# Variants of a minibinder against a CHC2-type zinc finger protein

The target was a zinc finger CHC2-type domain-containing protein from Desulfobacterales.

Target sequence: MGKLFSSKELYKLRNSIPIHVLIETQLGIPAKISEGVFRFLCPLCNEFQTAVNPRTNLSRCFRCEKNFNTIDMVMICRNTDFVSSVKYLQTILNPRESGHGT

Starting binder sequence: MKKKEKRKLSREEIHLMEDILMDQAGEALKRNPNISLEELLKRADEFFDEYVEENGVELTKEEEREVREFLRKVARFVYEVGKMFLNN

In silico complex, binder last:
């Protein structure tokens, strides 16, 4: 009940936080721009065969053949469950509200 | 043949479809590195049609166009980026 999030909230968290910004500023994994594409070290296989699609805000590791949205990246990189990862993203999206409760 | 009650695709379902299509397009590109963009776009359309039929979803023409275009952008992403990694 209190742990479940609406589809609208989850959509917002997947799409309002650019995944490349999340990766660069919050997750602490190596990243670079190569050939106009944002690439990051895959947290599962440690290879750079990755890319972020800025138009859909979804990433993929082409070696692992796995896709990661913002919530997935938090879960994997921070080793946290779904609820904690969603709350983490909520704090990033609305840092003033989370810090002061107003 | 059963008539399905019209319902809107949820945003959760659209993200599920994106996930599945990225996997399918990625596999198709891995199997055939010379696959054309046109072929991947066709597969995106086929995936959309199959998903809607199998899950009993009815869409307005506008909703269909929007989701189809979104899924085509997903396939294009896999094509453009995936080819960089196959031969580099």
């Amino acid at each position: 009940m209190g742990k479940l999030f609406s589809s609208k909230e989850l959509y917002k968290l997947r799409n309002s936080i650019p995944i490349h910004v999340l990766i660069e500023t919050q997750l602490g994994i190596p990243a670079k721009i190569s050939e106009g594409v944002f690439r990051f070290l895959c947290p599962l296989c440690n290879e750079f065969q990755t890319a972020v699609n800025p138009r859909t805000n979804l990433s993929r590791c082409f070696r692992c053949e796995k896709n990661f949205n913002t919530i997935d990246m938090v879960m994997i990189c921070r080793n946290t469950d779904f609820v904690s990862s969603v709350k983490y993203l909520q704090t990033i999206l609305n840092p003033r509200e989370s810090g002061h409760g107003t | 043949m059963k008539k399905k009650e019209k319902r809107k695709l949820s945003r959760e379902e659209i993200h599920l479809m994106e996930d599945i299509l990225m996997d399918q397009a990625g596999e198709a590109l891995k199997r055939n590195p010379n696959i054309s963009l046109e072929e991947l776009l066709k597969r995106a359309d086929e995936f959309f049609d199959e998903y809607v039929e199998e899950n009993g979803v009815e869409l307005t023409k506008e909703e269909e166009r929007e989701v189809r275009e979104f899924l085509r952008k997903v396939a294009r992403f896999v094509y453009e980026v995936g080819k960089m990694f196959l031969n580099n």

Every structure and effect on binding described here came from computation, not experiment.

## Design 1: D23L

Binder D23, in helix 1, formed a salt bridge with target R60 and a hydrogen bond with target N67. D23L was predicted to reduce binding relative to the starting design, which remained the reference. The variant could not be placed reliably on the target, perhaps because leucine can make neither polar interaction.

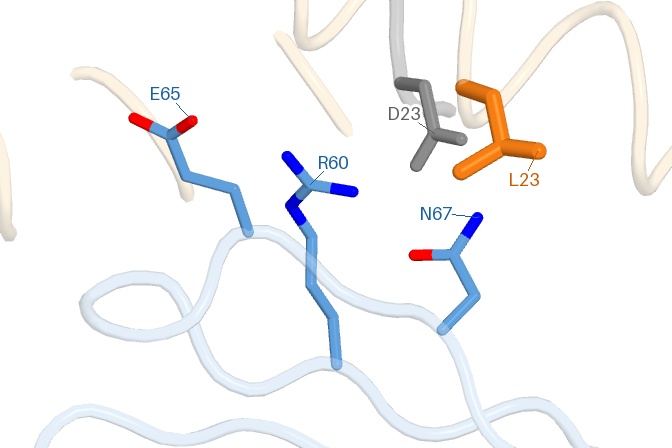
D23L is shown with target R60, E65 and N67, with the old side chain gray, the new one orange and target residues blue. Throughout, dashed lines are the polar contacts of just the one model drawn; the text counts only contacts that most of the models share.

## Design 2: E27K

Binder E27, in helix 1, had no consistent target contact. The predicted affinity of E27K was greatly improved, and it became the reference. K27 lay against target E65, and binder K30 gained a hydrogen bond to the backbone of target R63. A positive charge probably suited the neighboring glutamate better than a negative one.

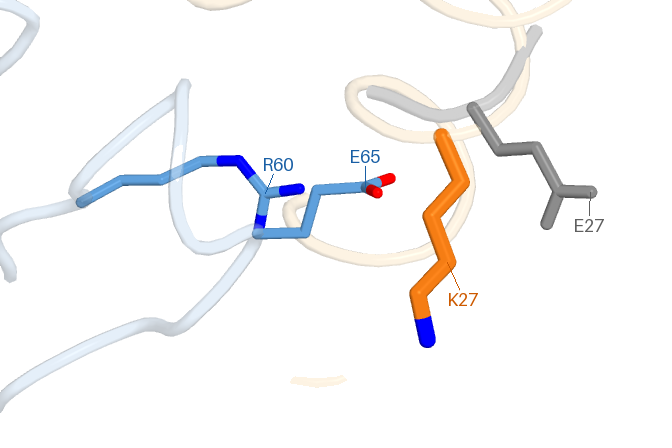
E27K is shown with target R60 and E65.

## Design 3: F77K

Binder F77, in helix 3, rested on target strand residues V52 and N53. Against the reference, F77K lost heavily on predicted binding. No dependable pose emerged, suggesting that a flexible, charged chain could not replace the ring's packing surface.

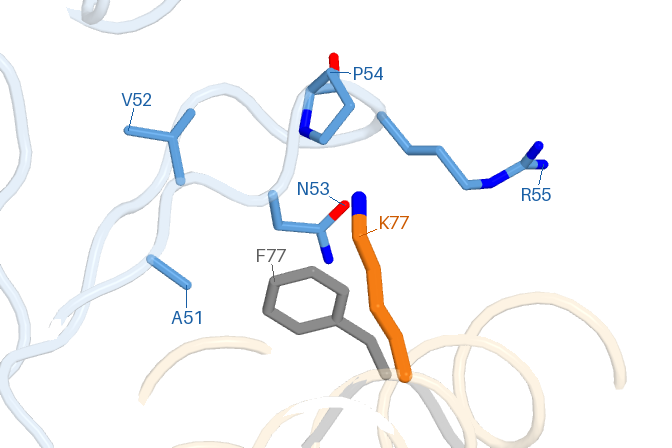
F77K is overlaid on the earlier pose, near target A51, V52 and N53.

## Design 4: R11Q

Binder R11, in helix 1, packed against target Y11. Once R11Q was made, the binder was expected to grip more loosely than the reference. Q11 still met the tyrosine, but binder M22 lost its packing against target N67. Arginine's longer side chain may have covered the aromatic ring better.

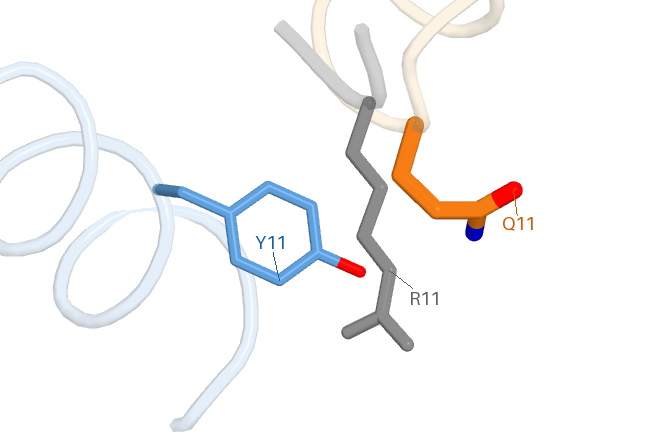
R11Q is shown with target Y11.

## Design 5: E12R

Binder E12, in helix 1, touched target S7 and Y11. With E12R in place, the modelled binder appeared to underperform the reference. R12 found no stable partner, possibly because nearby target K8 and R14 repelled it.

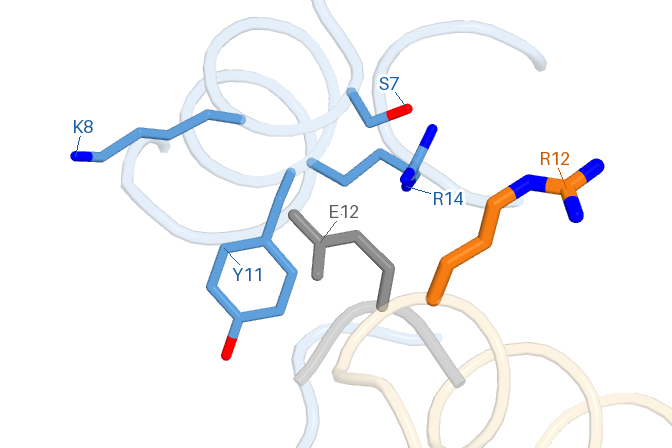
E12R is shown with target S7, K8, Y11 and R14.

## Design 6: G82K

Binder G82, in helix 3, only grazed target F62. G82K was predicted to reduce binding sharply. The lysine packed against that ring, but binder K30 lost its hydrogen bond to the backbone of target R63. The added bulk may have crowded this part of the interface.

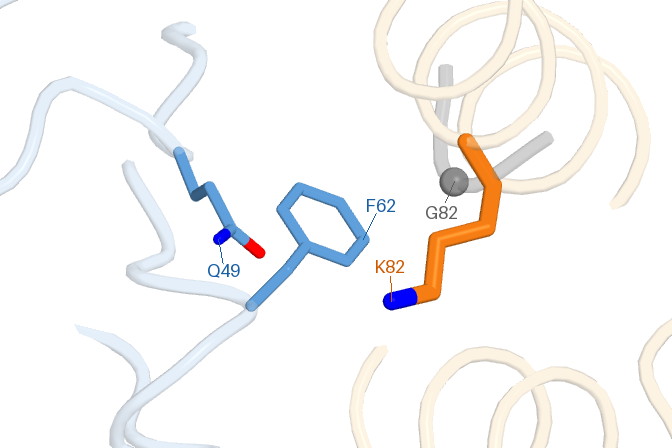
G82K is shown with target Q49 and F62.

## Design 7: F70W/F85G

In binder helix 3, F70 contacted target T56, while F85 nestled among target R39, Q49, T50 and F62. The predicted affinity of F70W/F85G was severely compromised, and its placement was uncertain. Removing the well-packed F85 ring was a plausible cause, although neither edit was tested alone.

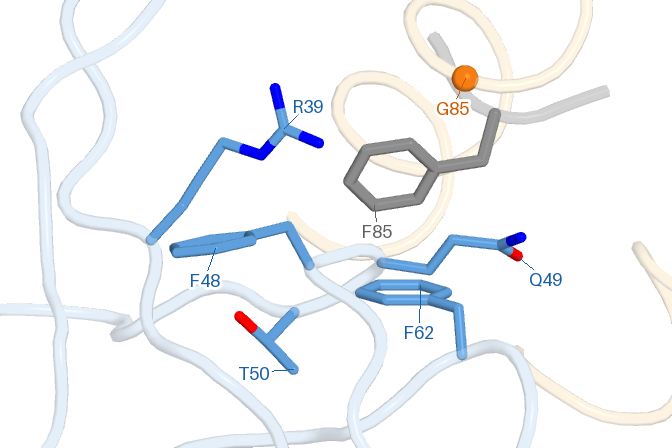
F85G is overlaid on the earlier pose, near target R39, Q49, T50 and F62.

## Design 8: F77I

F77I replaced the binder ring lying on target V52 and N53 with a branched aliphatic chain. Against the reference, it lost by a wide margin on computed binding. No reliable binding mode was found, so hydrophobicity alone seemed insufficient here.

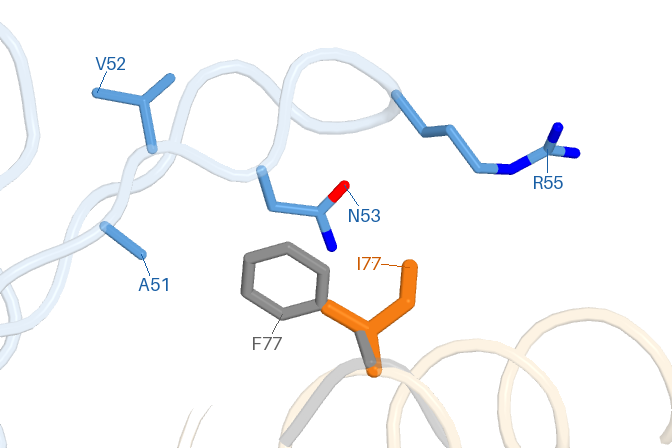
F77I is overlaid on the earlier pose, near target A51, V52 and N53.

## Design 9: F70L

Binder F70 leaned on target loop residue T56. Once F70L was made, the binder was expected to grip far more tightly, and this design became the reference. L70 itself had no persistent target contact. However, binder H15 gained packing against target N15 and L58 and a hydrogen bond to the backbone of target T56. Binder E18 lost its hydrogen bond to target T56 and its packing against target L58. The smaller side chain may have let helix 1 settle more favorably.

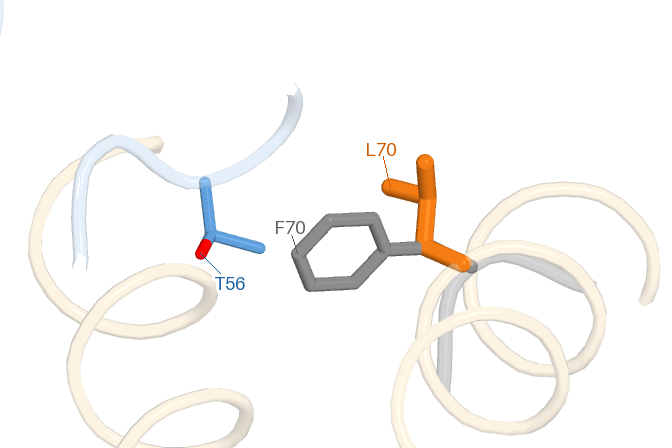
F70L is shown with target T56.

## Design 10: R11V/F77Y

Binder R11 touched target Y11, and binder F77 now covered target A51, V52 and N53. With R11V/F77Y in place, the modelled binder appeared to fall far short of the reference, and its pose was unreliable. Valine's short reach or the cost of burying tyrosine's hydroxyl could have been responsible; the effects were not separated.

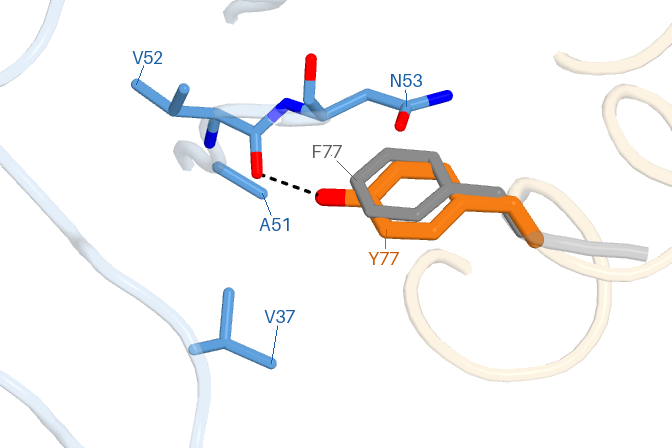
F77Y is shown with target V37, A51, V52 and N53.

## Design 11: M84E

Binder M84, in helix 3, lay against target E35 and V37. M84E was predicted to leave binding about the same and was not retained. E84 formed a salt bridge with target R39 but sat near the like charge of target E35, so attraction and repulsion may have offset each other. Other shifts, including a salt bridge between binder E18 and target R55, brought no evident net benefit.

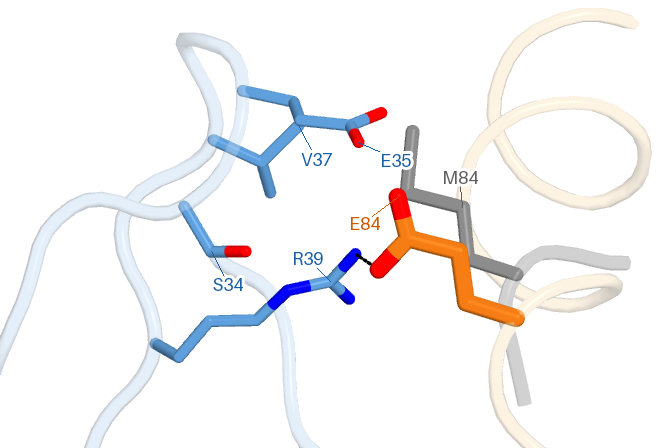
M84E is shown with target E35, V37 and R39.

## Design 12: F77H

F77H changed the binder ring covering target A51, V52 and N53 to an imidazole. Predicted affinity was badly compromised. The complex had no well-defined arrangement, possibly because histidine was too small and polar for this surface.

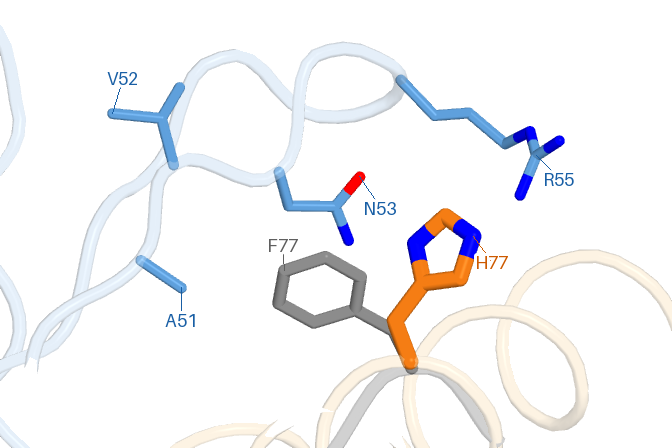
F77H is overlaid on the earlier pose, near target A51, V52 and N53.

## Design 13: F77V

F77V put valine at the same binder position, facing target A51, V52 and N53. Against the reference, it lost heavily on predicted binding. As with isoleucine, no trustworthy pose resulted, consistent with a need for a broad, flat side chain.

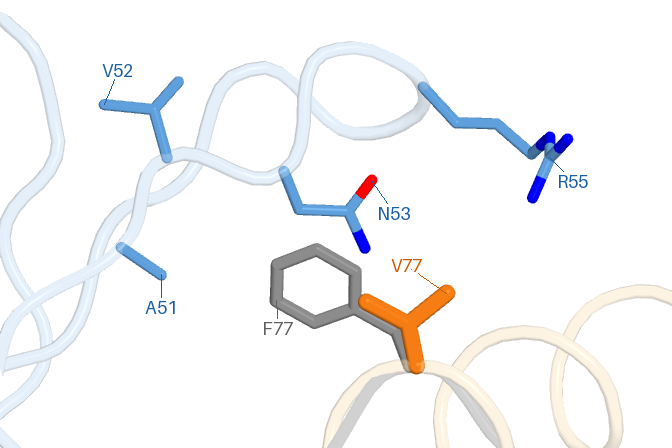
F77V is overlaid on the earlier pose, near target A51, V52 and N53.

## Design 14: H15N/M22D

In helix 1, binder H15 packed against target Y11, R14, N15 and L58, and hydrogen-bonded to target N15 and the T56 backbone. Binder M22 contacted target L58, R60 and N67. Once H15N/M22D was made, the binder was expected to grip far more loosely than the reference.

The new asparagine lost the contacts with target T56 and L58. Binder D22 gained a salt bridge with target R60 and a hydrogen bond with target N67. These polar gains apparently did not repay the shortening of both side chains, though neither edit could be blamed individually.

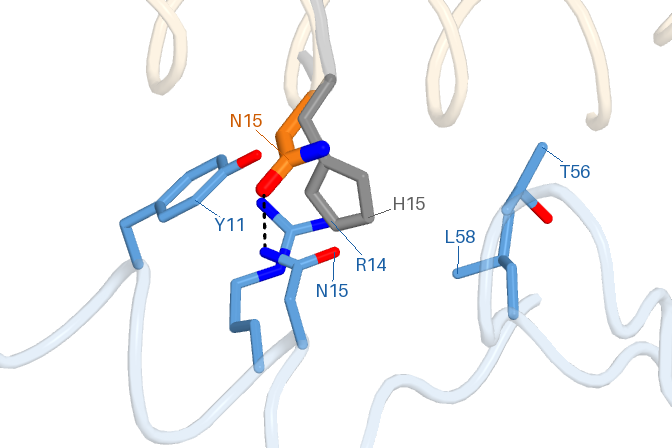
H15N is shown with target Y11, R14, N15, T56 and L58.

## Design 15: K27E

Binder K27 rested against target E65. With the reversion K27E in place, the modelled binder appeared to underperform the reference. E27 only brushed target R60 and E65, and binder V81 lost contact with target V37. This again suggested a preference for positive charge beside target E65.

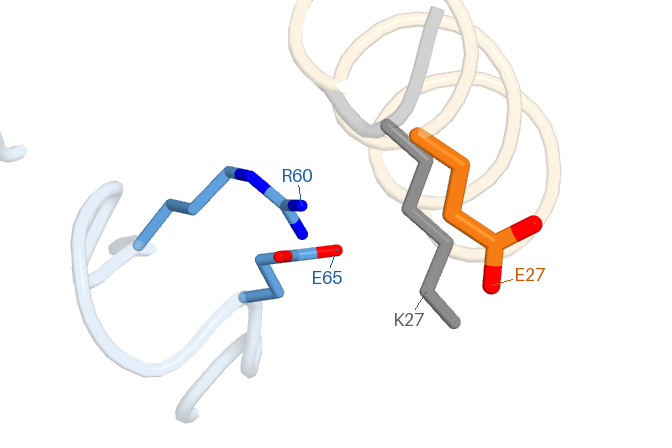
K27E is shown with target R60 and E65.

## Design 16: K30N/F77W

Binder K30, in helix 1, packed and formed a salt bridge with target E65, and hydrogen-bonded to the backbone of target R63. Binder F77 covered target A51, V52 and N53. K30N/F77W was predicted to enhance binding and became the reference.

N30 stayed against target E65, hydrogen-bonding to it and to the backbone of target F62. W77 kept the phenylalanine's contacts and also reached target F62. Binder M22 gained contact with target N53, while binder V81 lost contact with target V37. The larger ring, the new hydrogen bonds or both may have helped.

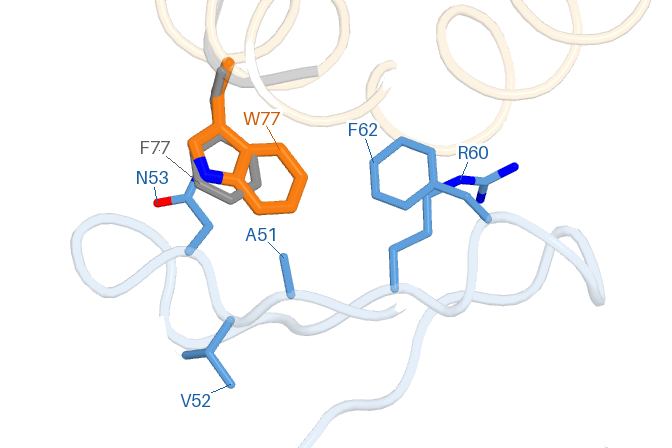
F77W is shown with target A51, V52, N53, R60 and F62.

## The combined design: E27K/K30N/F70L/F77W

Design 16 was the best overall, with a confidently modelled interface and far better predicted binding than the starting design.

Final binder sequence: MKKKEKRKLSREEIHLMEDILMDQAGKALNRNPNISLEELLKRADEFFDEYVEENGVELTKEEEREVRELLRKVARWVYEVGKMFLNN

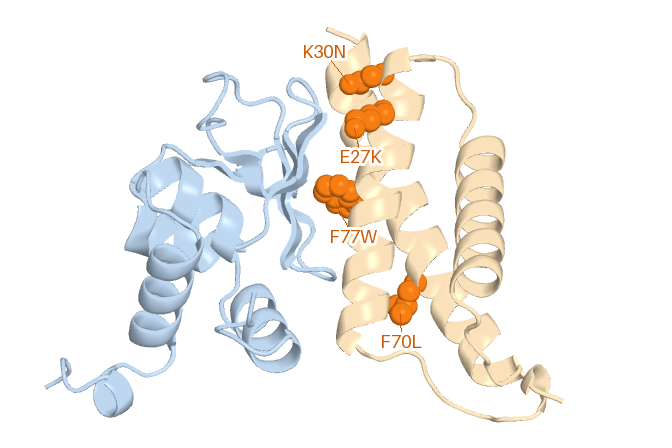
The final complex is shown with the target pale blue, the binder pale orange and side chains that differ from the start as orange spheres.

In binder helix 3, the predictions favored a large, mostly nonpolar aromatic at 77 over target A51, V52 and N53: phenylalanine, or tryptophan as tested alongside N30. They also favored leucine over phenylalanine at 70 and glycine over lysine at 82, while position 84 accepted methionine or glutamate. In helix 1, they favored R11 against target Y11, E12 near target S7, D23 paired with target R60, and K27 beside target E65. Binder H15, M22 and F85 packed extensively and seemed worth keeping, although they were changed only in paired edits.

The predictions argued against lysine, histidine or branched aliphatic residues at binder position 77, leucine in place of the salt-bridging D23, positive charge at 12 and negative charge at 27.